Interface changes in a nanobody designed against a bacterial chemoreceptor zinc-binding domain

The target is a bacterial chemoreceptor zinc-binding domain-containing protein: MDLVEAIQRHAEWKIKFISAMSQHQTLDPVILAKDNYCELGKWLHGEGKTKFGNLSSHAGCVLSHAAFHAEAGKVAQAINAKNYIEAENMLKNGTPYSDAADEIAGAIMKLKNEAKL

The starting binder is a 118-residue nanobody (VHH): EVQLQASGGGLVQPGGSLRLSCAASGITFRDYIMSWYRQAPGKQREVVATIDPAGNPEYQDSVEGRFTISRDMAKNTVYLQMNSLKPEDTAVYFCNAFSIWNLGGNYWGQGTQVTVSS

In silico complex, binder last:
Amino acid sequence: MDLVEAIQRHAEWKIKFISAMSQHQTLDPVILAKDNYCELGKWLHGEGKTKFGNLSSHAGCVLSHAAFHAEAGKVAQAINAKNYIEAENMLKNGTPYSDAADEIAGAIMKLKNEAKL
Amino acid sequence: EVQLQASGGGLVQPGGSLRLSCAASGITFRDYIMSWYRQAPGKQREVVATIDPAGNPEYQDSVEGRFTISRDMAKNTVYLQMNSLKPEDTAVYFCNAFSIWNLGGNYWGQGTQVTVSS
Repeated sequence: MDLVEAIQRHAEWKIKFISAMSQHQTLDPVILAKDNYCELGKWLHGEGKTKFGNLSSHAGCVLSHAAFHAEAGKVAQAINAKNYIEAENMLKNGTPYSDAADEIAGAIMKLKNEAKL
Repeated sequence: EVQLQASGGGLVQPGGSLRLSCAASGITFRDYIMSWYRQAPGKQREVVATIDPAGNPEYQDSVEGRFTISRDMAKNTVYLQMNSLKPEDTAVYFCNAFSIWNLGGNYWGQGTQVTVSS
């Protein structure tokens, strides 16, 4: 599992939301809100839990990752409803989405360091 | 061009079975989570079953054990085998393809009606 790539993939969602709004494309908020369909989520609940589940940084990463997907799903719902002003506001600094994005990036780095990956 | 063609709906008595098909073109299953959704009259559309790019299925609790999602990679087709059907399974069923990582990766098929009635 490449944890640096995982940080980048999750950080890129802001750009993807902006592009989806610009192109009037829909997303799947139900799937996006779940934490088990991306590669990081599969690893955290599978091999990563087996190898590193005793580390507090693993549990923190699981929680932060689930919170990120929950907030991403809410942004996707707003986009699908064509509430683009609301969705843009949800992506600003100091919002639940941006806080969750910062938290997952930090949590992945803590896990990477503690697990020596 | 991405197209999803859902078929296989119909009228069936309680306890019966149906198999839905979703023929896909313009995507590969390696990049997409494939799902079946359903929408009953007056209700919100809900996810029933998913199959991820690796082939791992997941089910809504109310259909687990009765429904099976599968795919045929050679035919680029996703199936929903529905057994032990109940009147509450009556809905329009929709096939969906969603890519978490790619822009422009959310596609819907047209619905196919499933009616479970005596």

The site consists of target helices and adjoining loops. In the starting design, the binder's CDR3 lays Phe98, Ile100 and Trp101 across target Trp13, Leu27, Ile31, Tyr37 and Cys38, while its CDR2 makes polar contacts with target Asn36, Tyr37 and Lys42. Numbering is sequential along each chain rather than by an antibody scheme.

All structures and outcomes here are computed predictions, not laboratory measurements. Each mutant is made from the current lead, initially the starting design, and its changes are carried forward only if it outperforms that lead.

For F98H, predicted binding deteriorates. Binder Phe98 rests against target Leu27, Asp28 and Ile31, and with histidine there the binder cannot be placed with confidence. The smaller, more polar ring probably suits this largely aliphatic patch less well.

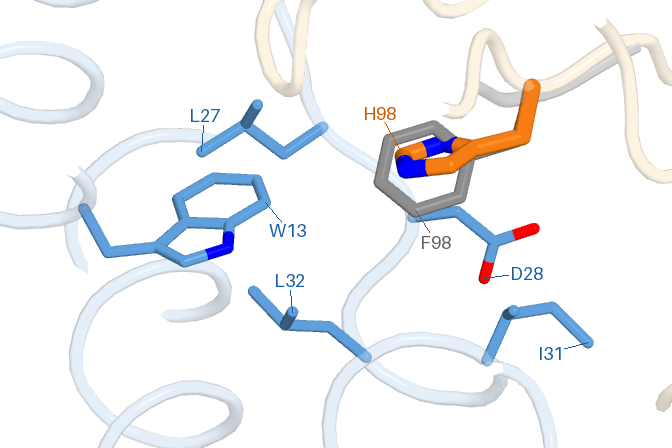
F98H beside target Trp13, Leu27, Asp28, Ile31 and Leu32, with the old side chain gray, the new one orange and target residues blue. Here and below, any dashes link polar atoms that lie close in one sampled model; the text follows the consensus of the predictions, so the two can differ.

Mutant F98R shows diminished binding in the prediction. The binder adopts a different pose, in which Arg98 has no lasting target contact. Although target Asp28 offers a possible charge partner, the cost of burying arginine beside Leu27 and Ile31 plausibly outweighs it.

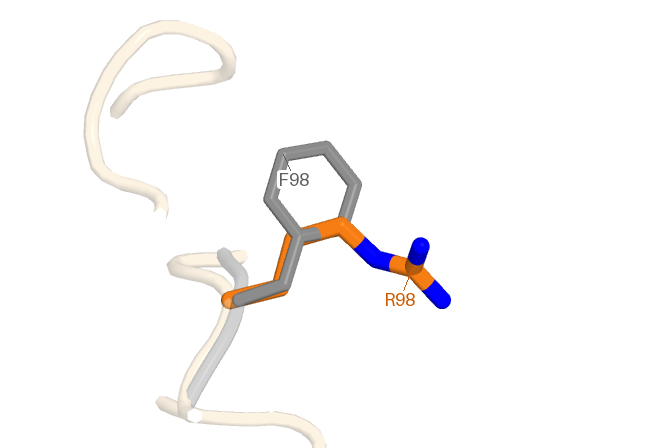
F98R, with the old binder laid onto the new pose and no target residue near enough to draw.

By the model's reckoning, D52Y/N102D is a far weaker binder than the current lead. Binder Asp52, in CDR2, forms a salt bridge with target Lys42, whereas Asn102, in CDR3, has no consistent partner. The mutant has no reliable pose. Loss of the charge pair is a likely cause, but the two changes are not separated.

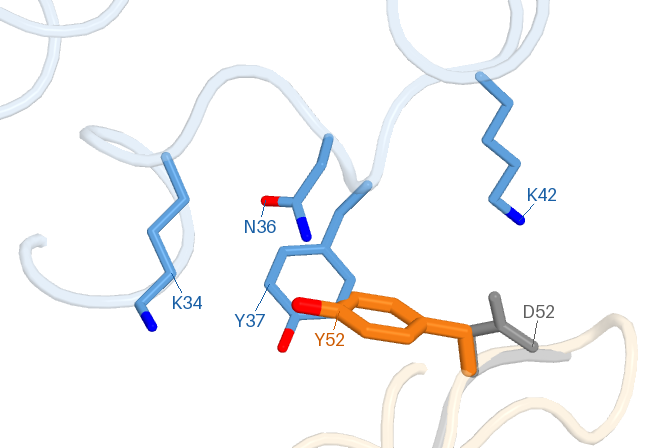
D52Y on the earlier pose, with target Lys34, Asn36, Tyr37 and Lys42.

Within the binder, W101A/N106Y greatly decreases predicted affinity. Trp101 lies against target Arg9, Trp13 and Cys38, and Asn106, also in CDR3, hydrogen-bonds to target Thr26 and the Leu27 backbone. Alanine removes a broad surface, while tyrosine puts a bulky ring in place of a compact amide. Either could explain why the placement becomes uncertain.

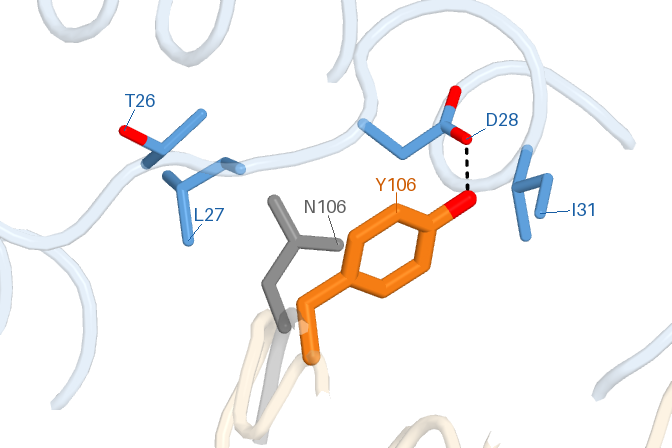
N106Y with target Thr26, Leu27, Asp28 and Ile31.

Against the target, F98H/N106M is predicted to perform far worse than the current lead. No dependable pose emerges. Methionine cannot reproduce the side-chain hydrogen bonds of binder Asn106, which may be why the loss is larger than with F98H alone.

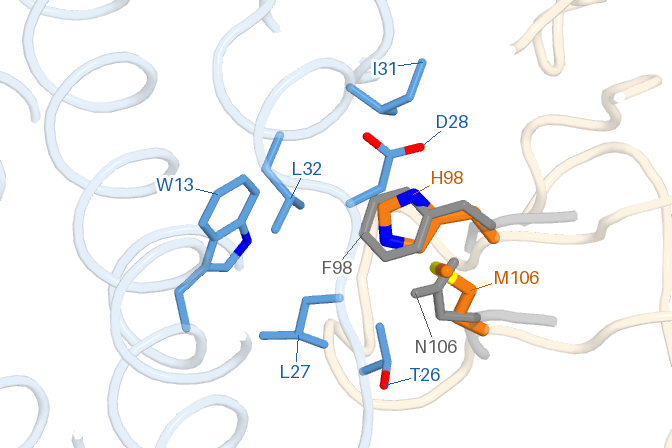
F98H/N106M with target Trp13, Thr26, Leu27, Asp28, Ile31 and Leu32.

With I100L, modelled binding improves. Binder Leu100 retains isoleucine's contacts with target Trp13, Tyr37 and Cys38, reaches Leu32 as well, and makes a backbone hydrogen bond to target Lys16. The two side chains match in size, so the gain probably comes from shape: branching farther from the backbone may let leucine settle more fully into this hydrophobic patch. The mutant becomes the current lead.

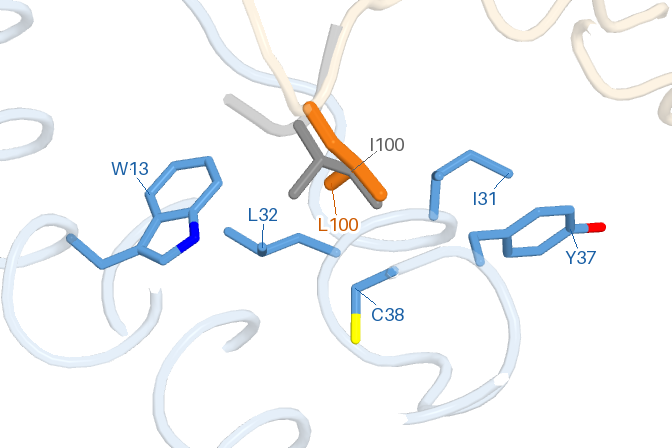
I100L with target Trp13, Ile31, Leu32, Tyr37 and Cys38.

Mutant L103D has sharply diminished predicted binding. Binder Leu103, in CDR3, leans on target Lys16 and Ser19, and aspartate leaves the complex poorly defined. An acid beside lysine might seem attractive, but this position probably needs nonpolar surface to meet the lysine's hydrocarbon stem.

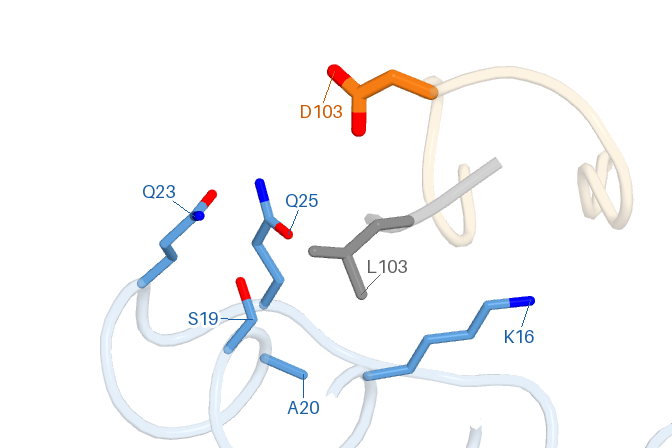
L103D on the earlier pose, with target Lys16, Ser19, Ala20, Gln23 and Gln25.

The model rates D52F/L103S a much weaker binder than the current lead. Phenylalanine cannot keep the salt bridge from binder Asp52 to target Lys42, and serine offers little of leucine's surface to target Lys16 and Ser19. The mutant's pose is unreliable, and both losses may contribute.

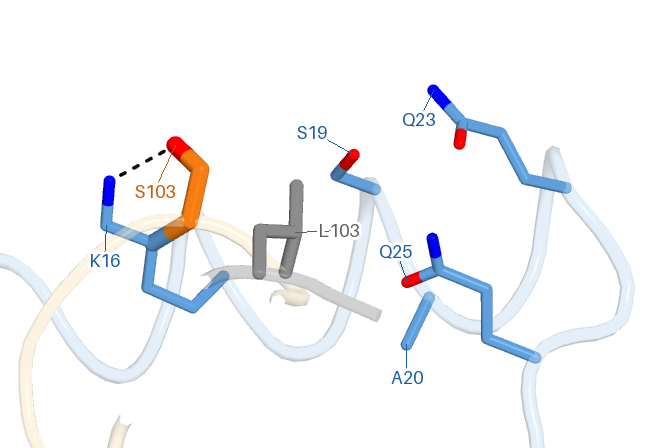
L103S with target Lys16, Ser19, Ala20, Gln23 and Gln25.

The N106S change greatly decreases the binder's computed affinity. Asn106 nestles against target Thr26 and Leu27 and hydrogen-bonds to both, whereas the serine mutant has no convincing placement. Serine is polar too, so this single change suggests that the reach and geometry of the amide matter.

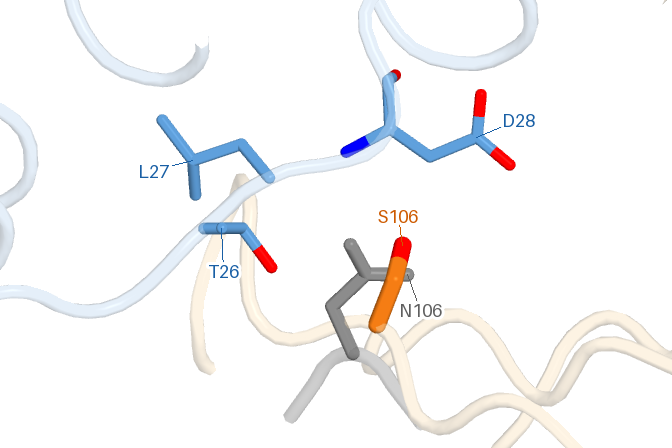
N106S on the earlier pose, with target Thr26, Leu27 and Asp28.

I33L/N106D is expected to perform far worse than the current lead. Binder Ile33, in CDR1, contacts target Ile31 and Tyr37, and leucine alters the shape presented to them. Aspartate at binder position 106 keeps asparagine's size but loses its hydrogen-bond donor and brings a negative charge near target Asp28. Either change could account for the uncertain pose.

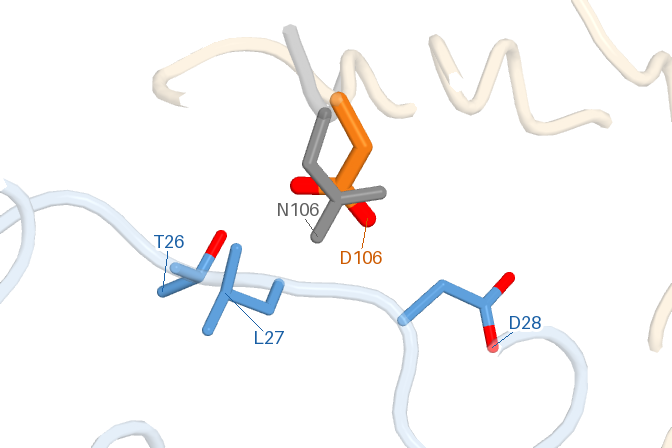
N106D on the earlier pose, with target Thr26, Leu27 and Asp28.

For D52N/E58Y, predicted binding deteriorates severely. In the current lead, CDR2 residue Glu58 forms a salt bridge with target Lys34 and hydrogen bonds with Asn36 and Tyr37, while binder Asp52 pairs with target Lys42. The mutant cannot be positioned reliably, plausibly because both lysines lose their acidic partners.

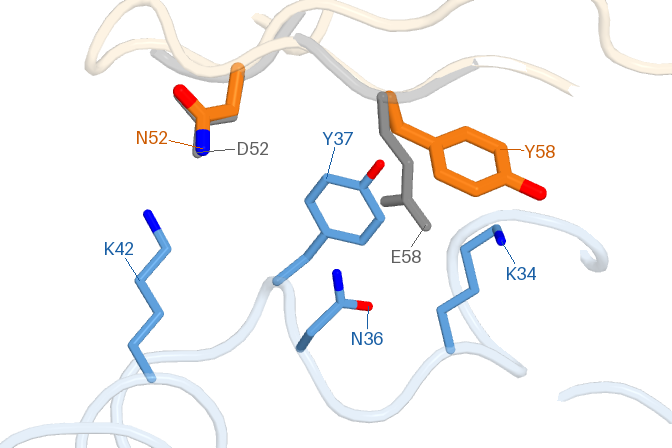
D52N/E58Y on the earlier pose, with target Lys34, Asn36, Tyr37 and Lys42.

Mutant F98R/N106D shows greatly diminished binding in the model. The binder shifts to another pose, where neither new residue holds a target contact. The original pair covers the target loop from Thr26 to Asp28, so the changes probably remove both its nonpolar cover and its hydrogen-bond donor.

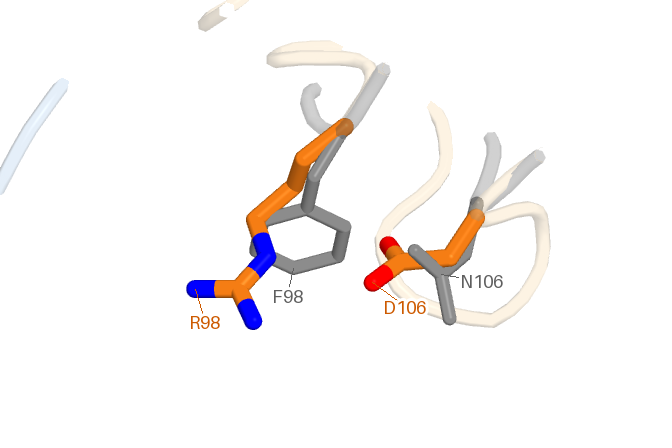
F98R/N106D, with the old binder laid onto the new pose and no target residue within drawing range.

By the model's estimate, E58W is a far weaker binder than the current lead. Tryptophan cannot reproduce the carboxylate network linking binder Glu58 to target Lys34, Asn36 and Tyr37, and no trustworthy pose results. This isolates position 58 as sensitive, though lost charge and added bulk remain confounded.

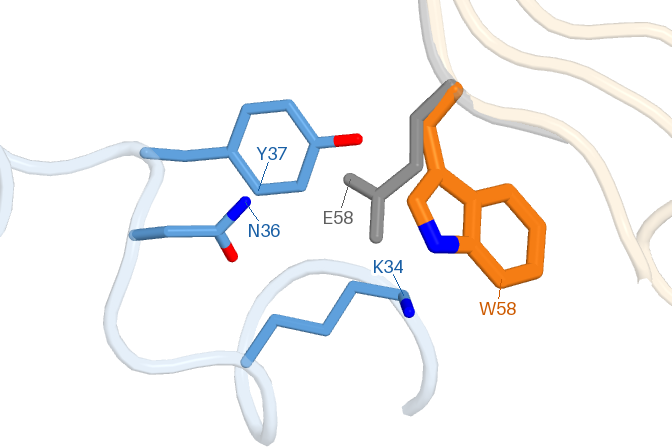
E58W on the earlier pose, with target Lys34, Asn36 and Tyr37.

The I33M change sharply lowers predicted affinity. Binder Ile33 fits against target Ile31 and Tyr37, while the methionine mutant has no well-defined placement. Both residues are hydrophobic, and the contacts do not explain so large a loss, although a preference for a short, branched side chain is possible.

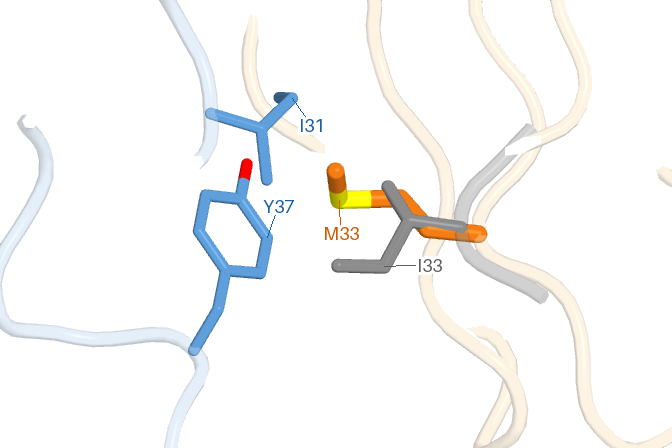
I33M on the earlier pose, with target Ile31 and Tyr37.

Against the target, N56D/N102E is predicted to perform better than the current lead. Neither asparagine has a persistent contact. Binder Asp56, in CDR2, now grazes target Lys42, and binder Glu102 just reaches target Lys16. These contacts are slight, but each places an acid near a lysine without sacrificing an existing interaction, suggesting an electrostatic gain. Neither change is tested alone, and both are carried forward.

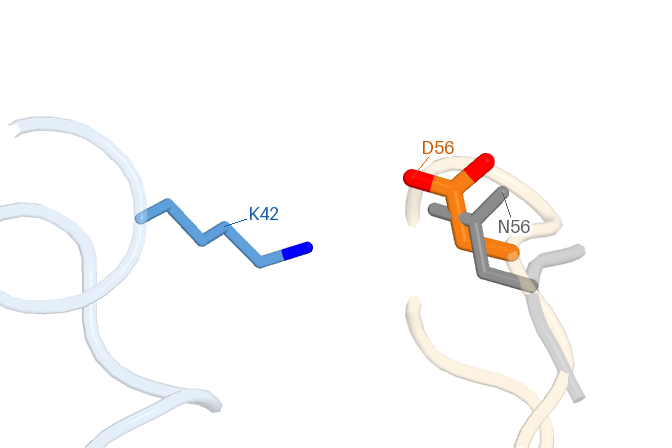
N56D with target Lys42.

With E58D/L100G, modelled binding deteriorates greatly. Aspartate keeps the charge at binder position 58 but may be too short for target Lys34, Asn36 and Tyr37. Glycine removes the side chain lying on target Trp13, Tyr37 and Cys38 and may loosen CDR3. The pose is uncertain, and the loss cannot be divided between the changes.

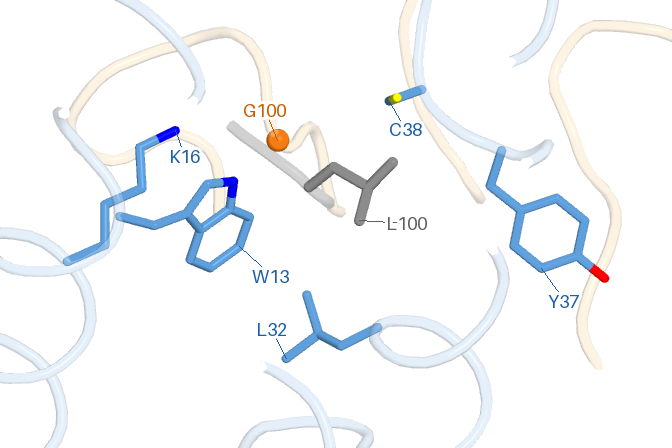
L100G with target Trp13, Lys16, Leu32, Tyr37 and Cys38.

Mutant F98R/L100I has much diminished predicted binding. It puts a charge where binder Phe98 meets target Leu27 and Ile31, and restores the less favored isoleucine beside target Trp13. No reliable pose is found, and the earlier single changes suggest that both contribute.

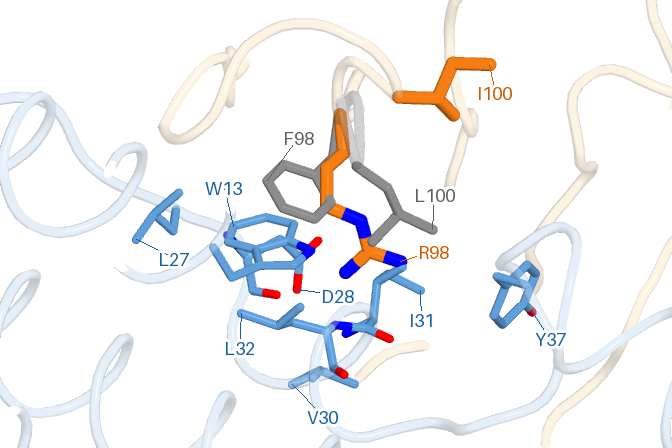
F98R/L100I on the earlier pose, with target residues including Trp13, Leu27, Ile31 and Tyr37.

By the model's reckoning, S99N/W101K is a stronger binder than the current lead. Binder position 99 has no stable target contact before or after. In the current lead, Trp101 makes only a backbone hydrogen bond to target Lys16, which Lys101 preserves, though its positive charge sits close to that of target Arg9. Nearby, binder Phe98 gains contact with target Leu32, and binder Glu102 forms a salt bridge with target Lys16. Binder Leu100 reaches target Ile31 but loses its backbone hydrogen bond to Lys16. The benefit may therefore come from CDR3 settling differently, since the new side chains' own contacts do not explain it. Both changes are carried forward.

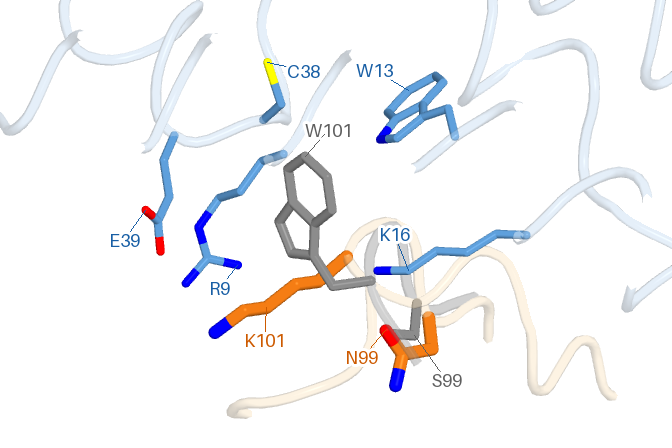
S99N/W101K with target Arg9, Trp13, Lys16, Cys38 and Glu39.

Within the binder, L100Q greatly decreases predicted affinity. Glutamine still touches target Trp13 and Leu32 but gives up Ile31, Tyr37 and Cys38. Binder Phe98 also loses target Leu32, and the salt bridge from binder Glu102 breaks. Binder Lys101 trades its proximity to target Arg9 for a salt bridge with Glu39, and binder Leu103 gains target Ser19 and Ala20, but these do not compensate. A polar amide appears poorly suited to the hydrophobic center of the site.

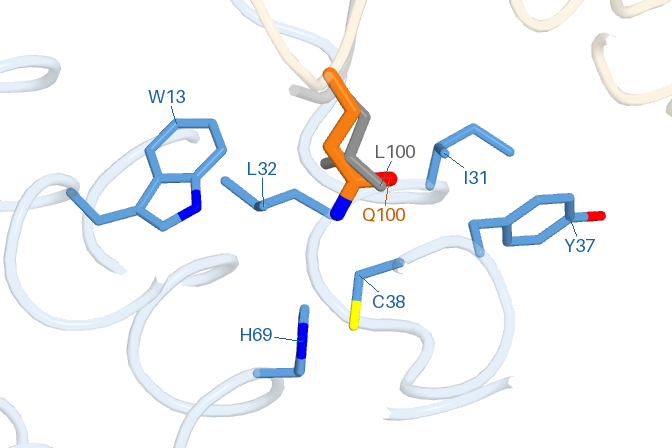
L100Q with target Trp13, Ile31, Leu32, Tyr37, Cys38 and His69.

The best design carries N56D/S99N/I100L/W101K/N102E. Its interface is modelled with confidence, and it is predicted to bind far better than the starting design. Its sequence is: EVQLQASGGGLVQPGGSLRLSCAASGITFRDYIMSWYRQAPGKQREVVATIDPAGDPEYQDSVEGRFTISRDMAKNTVYLQMNSLKPEDTAVYFCNAFNLKELGGNYWGQGTQVTVSS

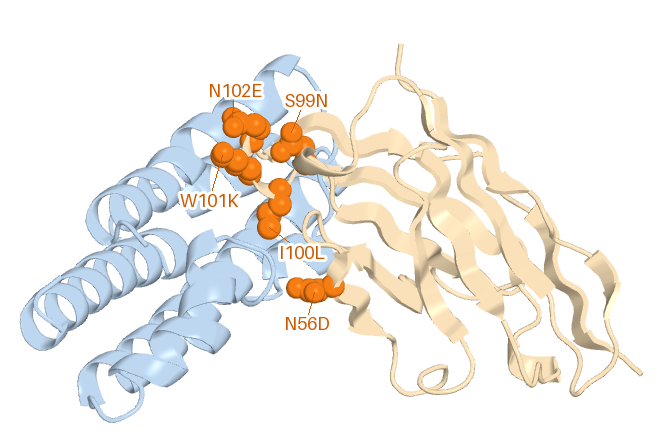
The final complex, with the target pale blue, the binder pale orange and side chains that differ from the start as orange spheres.

The predictions favor a closely fitted hydrophobic center on the binder. Phe98 and Leu100 together cover target Trp13, Leu27, Ile31, Leu32, Tyr37 and Cys38. They are flanked by binder Ile33 and by Leu103, which in the final complex contacts target Trp13, Lys16, Phe17 and Leu32. Binder Tyr37 and Val47 in the framework, and Thr50 in CDR2, also contact the target but remain untested.

Around this center, the predictions favor acids facing the target's lysines: binder Asp52 and Asp56 form salt bridges with Lys42, Glu58 with Lys34, and Glu102 with Lys16. Binder position 106 is best served by asparagine, hydrogen-bonded to target Thr26 and Leu27. Position 101 bonds through its backbone and accepts lysine, at least alongside Asn99. The changes to avoid are polar or charged residues at binder positions 98, 100 and 103, methionine at 33, and replacement of Asn106 or the CDR2 acids. New negative charge appears most useful at otherwise idle binder positions within reach of a target lysine.